# Editing a minibinder against an NlpC/P60 protein

The target is an NlpC/P60 domain-containing protein from Moraxellaceae.

Target sequence: MWDAIKYDADKYCCEHFLIDAYKHYTGIDISNKLLTSGFFSASNLRQFVPVIEPSQHTIVLFRDKGKAHVGLWIDGRVLHLEPQGVVWQPLDYIKRDFDRVVFYELSE

Starting minibinder: QKYKDSLIVTGDYEYEVEDVDDDGRVYLVILRFELDGKNYVLVYNESDDGEGYPASLYNLDTKERTRVEKVKIIKNQ

Modelled complex:
């Protein structure tokens, strides 16, 4: 359960939660792939493969001009961190706030 | 999960491109094409620096998915 997780704009936001959640569900630490140069930079994106539909543990990238958000696909919904806390929400609810959604899997 | 080392796409295809990074230097590319009577979708990231990225290949007729390590697109037709 994620009740102890608290949003902090400077220290712990959606990408940090994604790393922790991904490790919890898969055992894989992706922090070195996401934290070196900014979230989903060109160099980091080479380590992920896009997919057209999500499955369990798919990484979900939400994009707008100058705005990005991420979450983890778990059991048909997106597990992600918002300022009010960790939530598990249908994709259609979240995507209304963004221009596009891209699904990624770890390439290996 | 099926794996393929490389794929070359030639001929006619339809494609979409969207920026996926903050700087607009990485693009999501979705290619739709027909080969040997079957319909495919290829999805990959493309960077302005020309480096290849792993791709997902979908056969829409069989619903089979293949991971492709290297993609080359021949755009002249």
């Amino acid at each position: 359960m994620w009740d102890a997780i608290k949003y902090d704009a400077d220290k712990y936001c959606c990408e940090h939660f994604l790393i922790d959640a991904y490790k919890h569900y898969t055992g894989i630490d992706i922090s070195n792939k996401l934290l070196t140069s900014g979230f989903f930079s060109a160099s980091n994106l080479r380590q992920f493969v896009p997919v057209i539909e999500p499955s369990q543990h798919t990484i979900v990238l939400f994009r707008d001009k100058g705005k990005a958000h991420v979450g983890l696909w778990i059991d048909g919904r997106v597990l992600h961190l918002e300022p009010q806390g960790v939530v598990w929400q249908p994709l259609d609810y979240i995507k209304r706030d963004f221009d596009r959604v891209v699904f990624y899997e770890l390439s290996e | 999960q099926k794996y393929k080392d490389s794929l070359i796409v030639t001929g006619d295809y339809e494609y979409e491109v969207e920026d996926v990074d903050d700087d607009g230097r990485v693009y999501l590319v979705i290619l739709r094409f027909e080969l040997d009577g079957k319909n495919y979708v290829l999805v990959y990231n493309e960077s302005d620096d020309g480096e290849g990225y792993p791709a997902s290949l979908y056969n829409l007729d069989t619903k089979e998915r293949t991971r492709v390590e290297k993609v080359k697109i021949i755009k002249n037709q």

Every structure and outcome here is computed by a model, and none has been measured in a binding experiment.

## Step 1: E51I and R65F

Problem: The binder's strand residues E51 and R65 form salt bridges with target R46 and E105, respectively. What happens when both become hydrophobic?

Solution: Predicted binding is reduced, and the model cannot place the binder reliably. Losing two charge pairs may be the cause, though their separate effects are unknown. The starting sequence remains the working design.

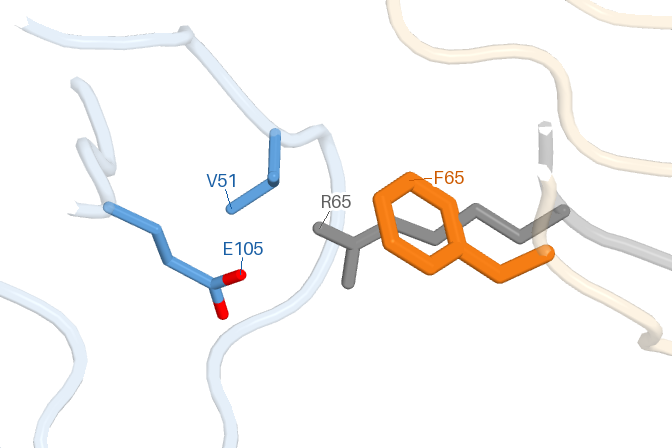
R65F near target V51 and E105, with the old side chain gray, the new one orange and target residues blue. These views use one predicted model apiece and draw its polar contacts as dashes; some don't hold up in repeat predictions, and the text doesn't count them.

## Step 2: V43E and N45D

Problem: Along one binder strand, V43 rests against target P50 and I52, while N45 touches target P50 and hydrogen-bonds to Y104. How do two acids fare here?

Solution: The variant comes out far behind in the prediction, without a dependable pose, and is dropped. Burying charges against this largely nonpolar patch is probably costly.

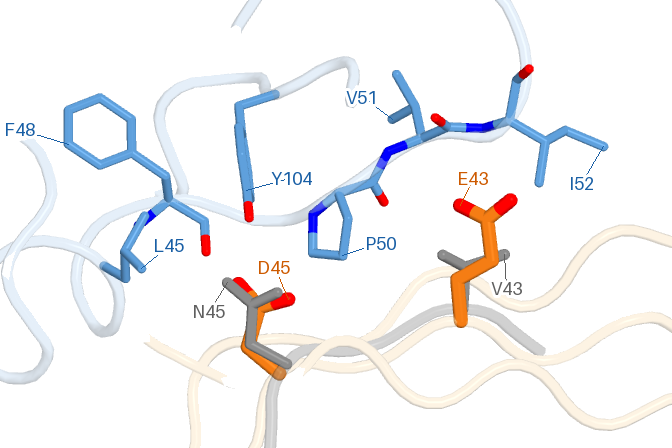
N45D and V43E, laid onto the earlier design's pose, near target P50, I52 and Y104.

## Step 3: L28D and S56L

Problem: The binder's strand residue L28 lies against target P50 and V102, and its S56 hydrogen-bonds to the backbone of P50. What follows from making the first acidic and the second hydrophobic?

Solution: The modelled interaction gets much weaker and the pose becomes uncertain, so neither edit stays. Aspartate likely suits the greasy site poorly, and leucine lacks serine's hydroxyl.

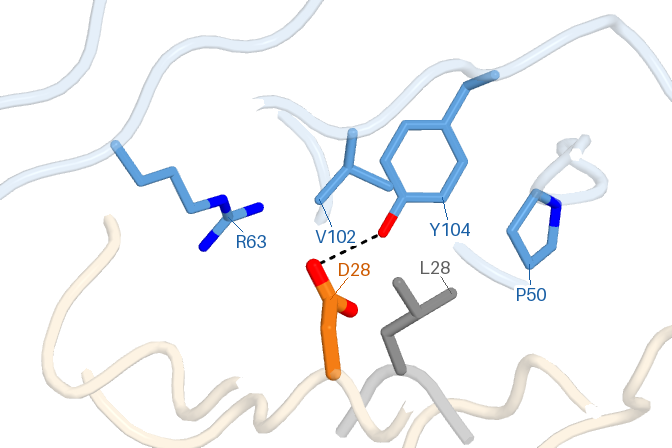
L28D beside target P50, V102 and Y104.

## Step 4: E51W and S56F

Problem: Binder E51 pairs with target R46, and binder S56 bonds to the target backbone at P50. What do two aromatic replacements do?

Solution: They are predicted to diminish binding and are discarded. No trustworthy pose emerges. Two polar interactions are given up together, but neither edit can be singled out.

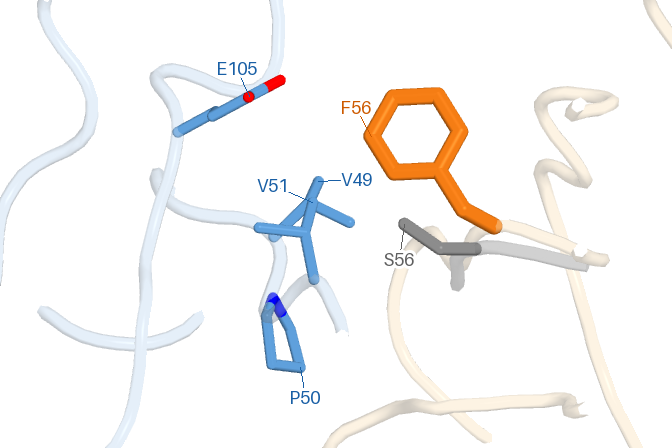
S56F near target V49, P50 and V51.

## Step 5: L28S and R67G

Problem: Binder L28 covers target P50 and V102, while binder R67, on another strand, hydrogen-bonds to the backbone of target S107. What if both shrink?

Solution: Predicted binding is sharply reduced, with no settled placement, and the working design stands. Serine probably leaves the nonpolar patch poorly covered, while glycine removes a long side chain and may loosen its strand.

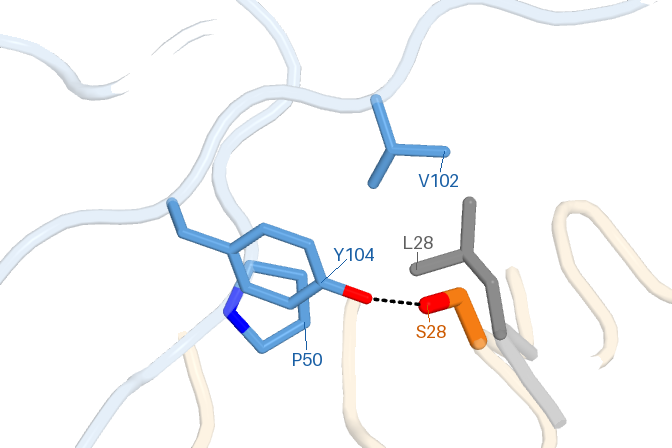
L28S facing target P50, V102 and Y104.

## Step 6: D19Y and P54A

Problem: The binder's strand residue D19 makes a backbone hydrogen bond to target R100, and its loop residue P54 touches target V49 and S107. How much do these side chains matter?

Solution: Predicted binding is essentially unchanged, and the edits are not kept. Binder Y19 retains the bond, as suits a contact made by the main chain. Binder A54 still meets target V49 but not S107, and binder E51 stops packing against target R46, apparently at little cost.

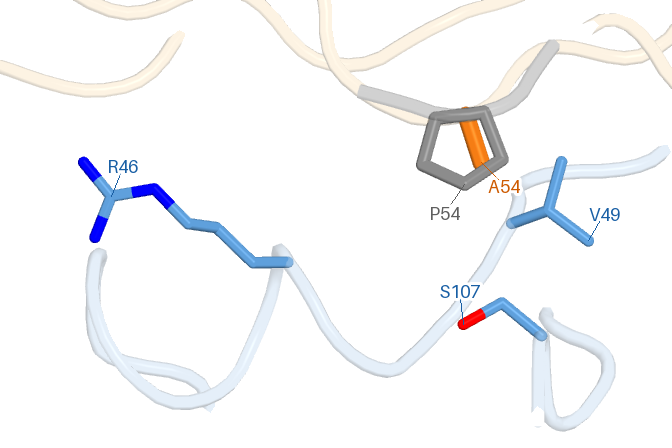
P54A near target R46, V49 and S107.

## Step 7: Y44F and D49K

Problem: Binder Y44, in a strand, only grazes target P50, while loop residue D49 forms a salt bridge with target R46. What comes of removing a hydroxyl and reversing a charge?

Solution: The pair comes out behind in the prediction and is set aside. The pose is unreliable, but repulsion between the new lysine and target R46 is a plausible contributor.

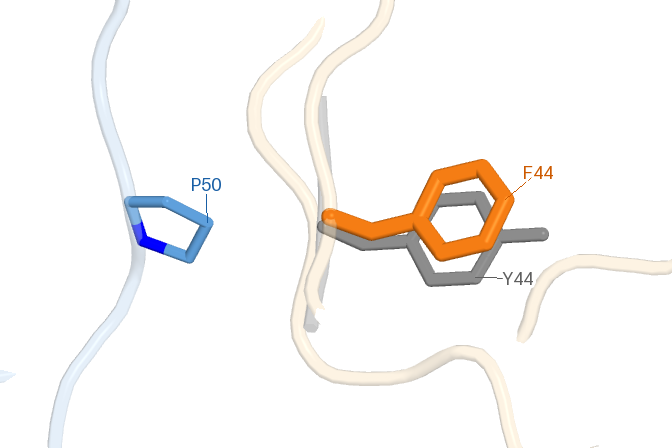
Y44F beside target P50.

## Step 8: V43W

Problem: Binder V43 sits against target P50 and I52. How does a much larger hydrophobic residue fare?

Solution: The modelled interaction gets weaker and no convincing pose is found, so valine stays. Since this edit comes alone, tryptophan is responsible, probably because its rigid rings are too bulky for the site.

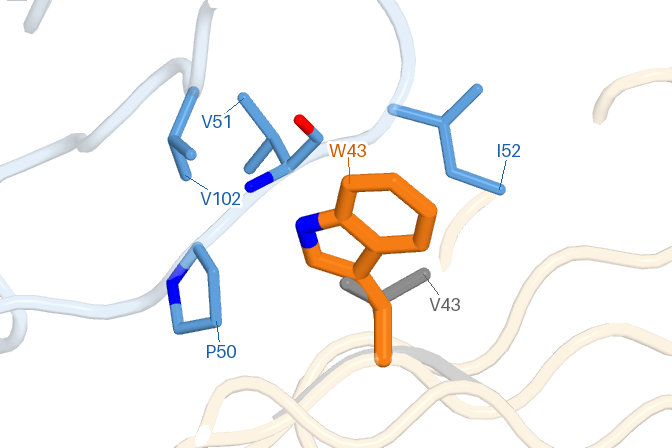
V43W among target P50, V51, I52 and V102.

## Step 9: Y53S and S56W

Problem: The binder's strand residue Y53 leans on target L45 and R46 and hydrogen-bonds to the backbone of A42. Binder S56 bonds to target P50. What if the large residue becomes small and the small one large?

Solution: The variant comes out about level in the prediction and is not adopted. Binder S53 only brushes the target, W56 packs against target V49, and binder E51 loses its packing on target R46. New packing may offset the losses; bulk at position 56 can evidently be tolerated.

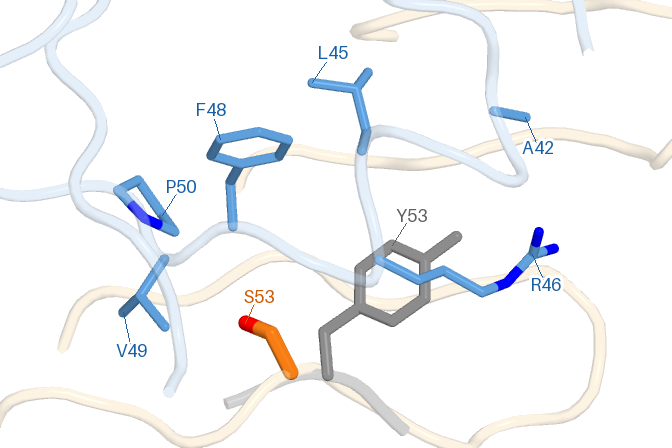
Y53S near target A42, L45 and R46.

## Step 10: D21S and V26L

Problem: The binder's loop residue D21 hardly reaches target F40 and R63, while its strand residue V26 contacts target A42 and L45. What do a smaller loop residue and a longer strand residue bring?

Solution: Predicted binding is improved, and this becomes the working design. Binder S21 settles against target S41 and A42, and L26 additionally reaches target R46. Binder D22 gains packing and a backbone-to-backbone hydrogen bond with target F40, and D23 meets target S41.

Binder E51 loses its packing on target R46, and Y53 its bond to target A42. A better-seated loop seems to outweigh this, though the two edits share the credit.

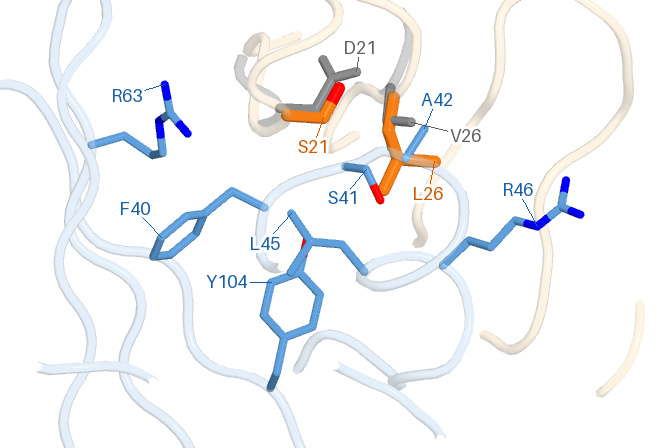
V26L and D21S near target F40, S41, A42, L45 and R46.

## Step 11: Y53K

Problem: In the working design, binder Y53 only skims target R46. What does lysine do there?

Solution: Predicted binding hardly moves, and tyrosine stays. The lysine makes no lasting target contact, suggesting that this position contributes little.

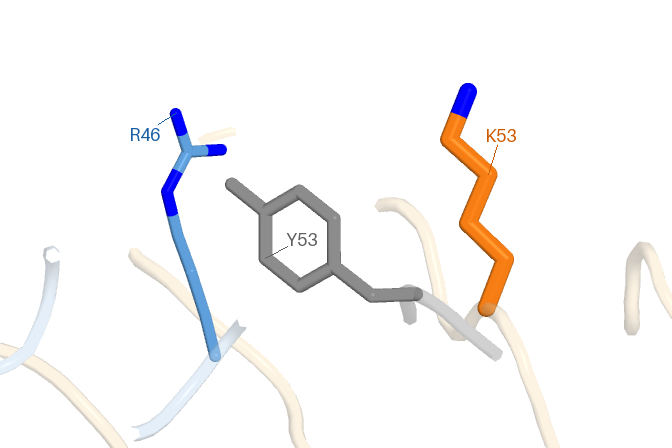
Y53K near target R46.

## Step 12: D23S and S56K

Problem: The binder's loop residue D23 touches target S41 and hydrogen-bonds to the backbone of A42. Binder S56 bonds to target P50. What happens when one loses a negative charge and the other gains a positive one?

Solution: The variant falls far behind in the prediction, with its placement unresolved, and is dropped. Serine may anchor the loop less well, or lysine's charge may be unwelcome where tryptophan was tolerated.

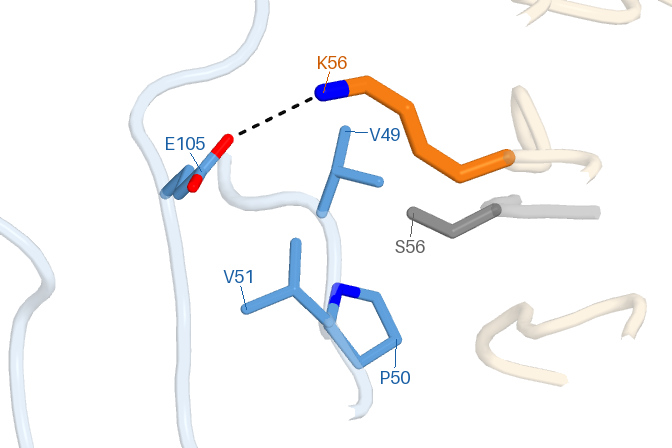
S56K near target V49, P50, V51 and E105.

## Step 13: N39K and N45L

Problem: Binder N39 has no regular target contact. On the same strand, N45 packs against target P50 and Y104 and hydrogen-bonds to Y104 and the backbone of L45 and F48. How does replacing both asparagines turn out?

Solution: The edits are predicted to diminish binding and are not kept. Binder K39 remains out of contact, while the new leucine packs against target L45, P50 and Y104 without the hydrogen bonds. Binder E51 regains packing on target R46, but S21's packing and D22's backbone bond disappear. The amide's hydrogen bonding probably matters more than added nonpolar surface.

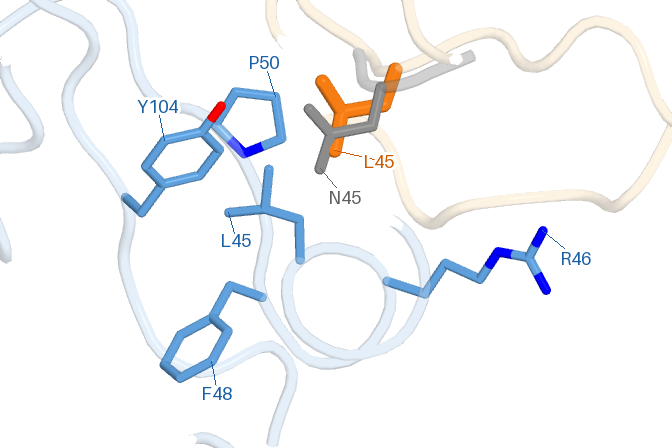
N45L among target L45, F48, P50 and Y104.

## Step 14: L26I and A55S

Problem: Binder L26 contacts target A42, L45 and R46, while binder A55, in a strand, scarcely meets target V49. What do two conservative edits do?

Solution: The modelled interaction gets weaker, so the working design holds. Binder S55 remains marginal, but I26 no longer reaches target R46, and S21's packing and D22's backbone bond are lost. Isoleucine branches close to the backbone, like the original valine, which may explain why the gains of step 10 partly unravel.

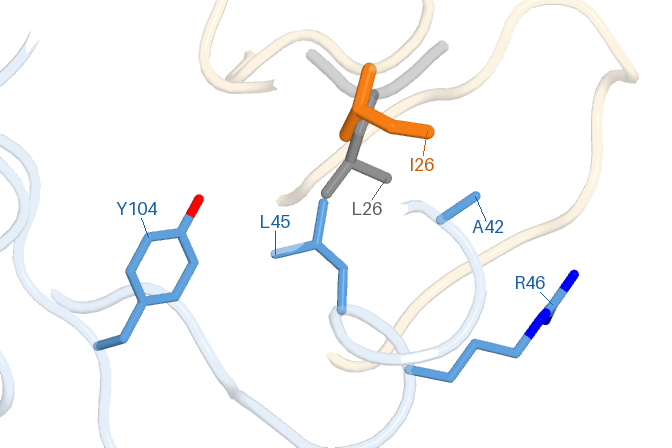
L26I facing target A42, L45 and R46.

## Step 15: V43L and R65Q

Problem: Binder V43 now lies against target P50, V51 and I52. Binder R65 touches target V51 and forms a salt bridge with E105. What follows from lengthening the valine and neutralizing the arginine?

Solution: The pair comes out ahead in the prediction and joins the working design. Binder L43 keeps the same partners, and Q65 hydrogen-bonds to the backbone of target I52. Binder Y58 trades its own bond to that backbone for packing and a hydrogen bond with target E53. Leucine may fill the site more snugly, or the rearranged hydrogen bonds may help. Either way, position 65 can do without its salt bridge.

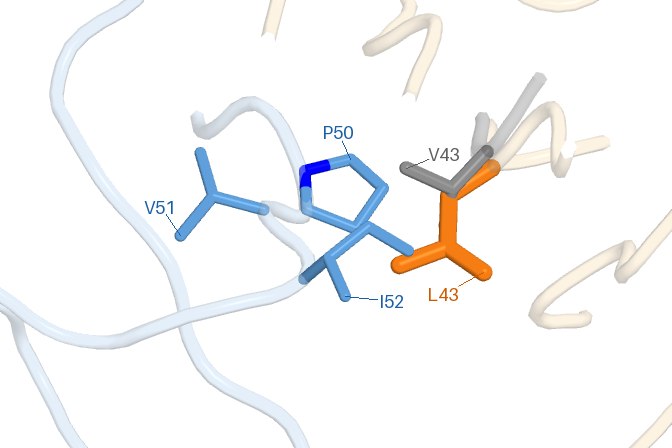
V43L against target P50, V51 and I52.

## Step 16: D22I and L26K

Problem: Binder D22 packs and shares a backbone bond with target F40, and forms a salt bridge with R63. Binder L26 covers target A42, L45 and R46. What if the acid turns hydrophobic and the leucine basic?

Solution: Predicted binding is greatly reduced, no firm pose remains, and both edits are discarded. Isoleucine cannot pair with target R63, and lysine would bring positive charge near target R46; either could contribute.

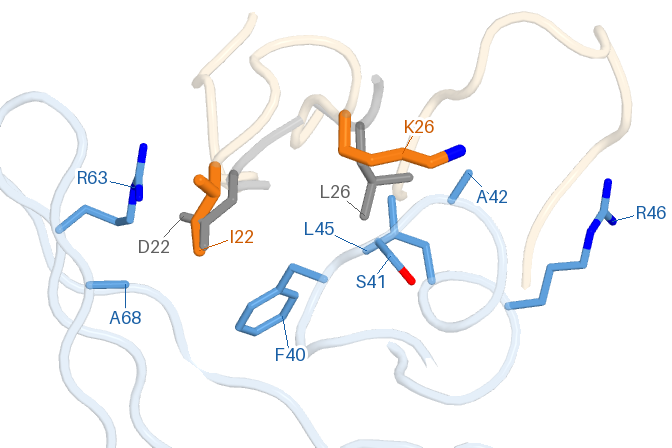
L26K and D22I near target F40, A42, L45, R46 and R63.

## Step 17: S21W and D22L

Problem: Binder S21 nestles against target S41 and A42, while D22 holds target F40 and R63. How does a more hydrophobic loop fare?

Solution: The modelled interaction gets far weaker, and the loop stays as it was. Binder W21 packs against target F40, S41 and L45, but L22 only grazes target R63 and K67. Binder D23 lets go of target A42, and E18 of target R100. The added packing apparently cannot replace the loop's polar anchors.

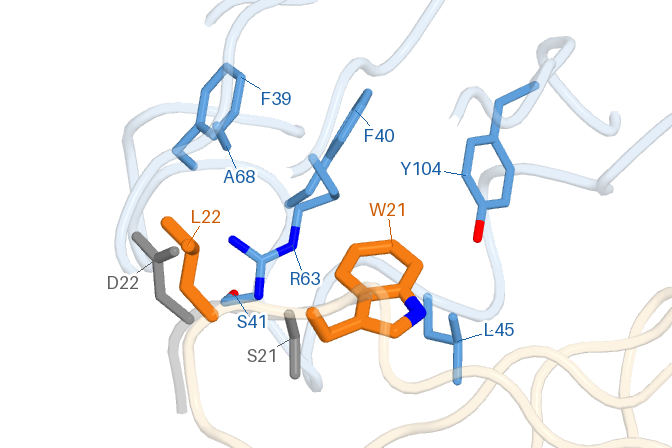
S21W and D22L near target F40, S41, L45 and R63.

## Step 18: G52T

Problem: Binder G52 lies in a strand and makes no consistent target contact. What does adding a side chain do?

Solution: The edit is predicted to boost binding and enters the working design. Binder T52 also stays clear of the target, and P54 loses its packing on target V49, so contacts do not explain the gain. Threonine favors strands much more than glycine does and may steady the binder's fold.

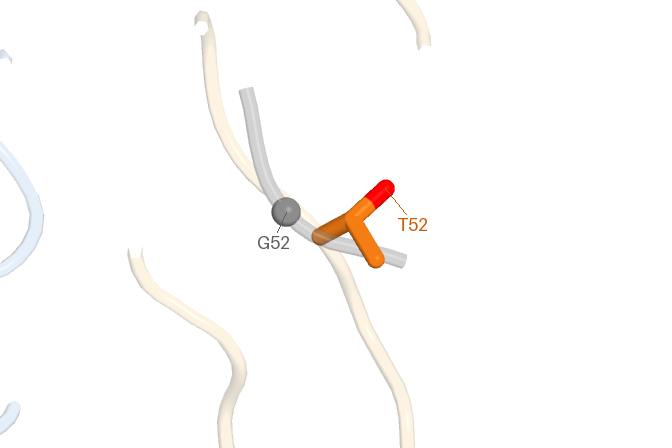
G52T, with no target residue close enough to be drawn.

## Step 19: R25K and L28F

Problem: The binder's loop residue R25 just brushes target A42, while L28 rests on target P50 and V102. What happens when each keeps its chemical character but changes shape?

Solution: The variant comes out far behind in the prediction and is dropped. Both new residues keep the old partners. Binder D19 gains salt bridges with target R63 and R100 but loses its backbone bond to R100. Binder E18 also leaves target R100, and binder N45 loses its bond to target F48. The larger ring may shift the binder's sheet, though its effect is not isolated.

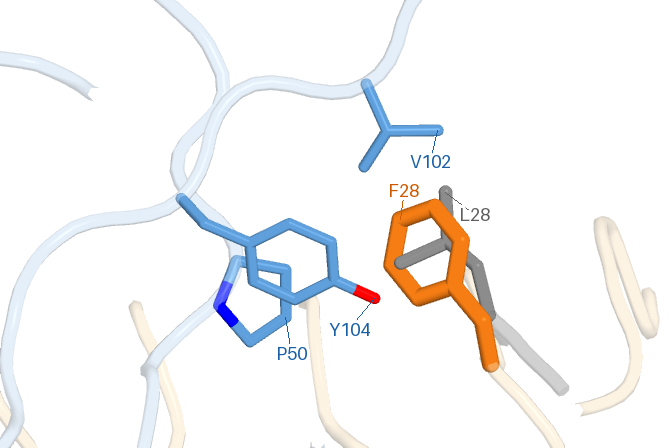
L28F against target P50, V102 and Y104.

## What this target wants from a binder

The best design is the working design from step 18, carrying D21S, V26L, V43L, G52T and R65Q. It comes out far ahead of the start in the prediction, with a confidently modelled interface.

Final sequence: QKYKDSLIVTGDYEYEVEDVSDDGRLYLVILRFELDGKNYVLLYNESDDGETYPASLYNLDTKEQTRVEKVKIIKNQ

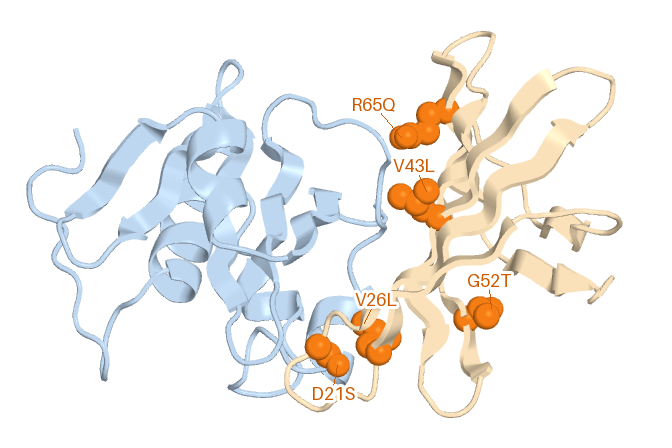
The whole final complex, with the target pale blue, the binder pale orange and side chains that differ from the start as orange spheres.

The predictions favor medium-sized aliphatic side chains at the center: binder L26 against target A42, L45 and R46, L28 against target P50 and V102, and L43 against target P50, V51 and I52. Beside them, they favor asparagine at binder position 45, which hydrogen-bonds to target Y104 and the nearby backbone.

At one edge, they favor a compact polar loop, with binder S21 and D23 against target S41 and A42, and D22 engaging target F40 and R63. At the other, binder S56, Y58 and R67 supply hydrogen bonds to target P50, E53 and S107, respectively, and neutral glutamine serves at position 65. Threonine is preferred over glycine at binder position 52, while positions 19, 53 and 54 appear more forgiving.

The predictions argue against charges or large rings at binder positions 28 and 43, isoleucine or lysine at 26, and hydrophobic replacements for D22 or N45. Most of these were tested in pairs, so only the penalty for V43W is pinned to a single edit.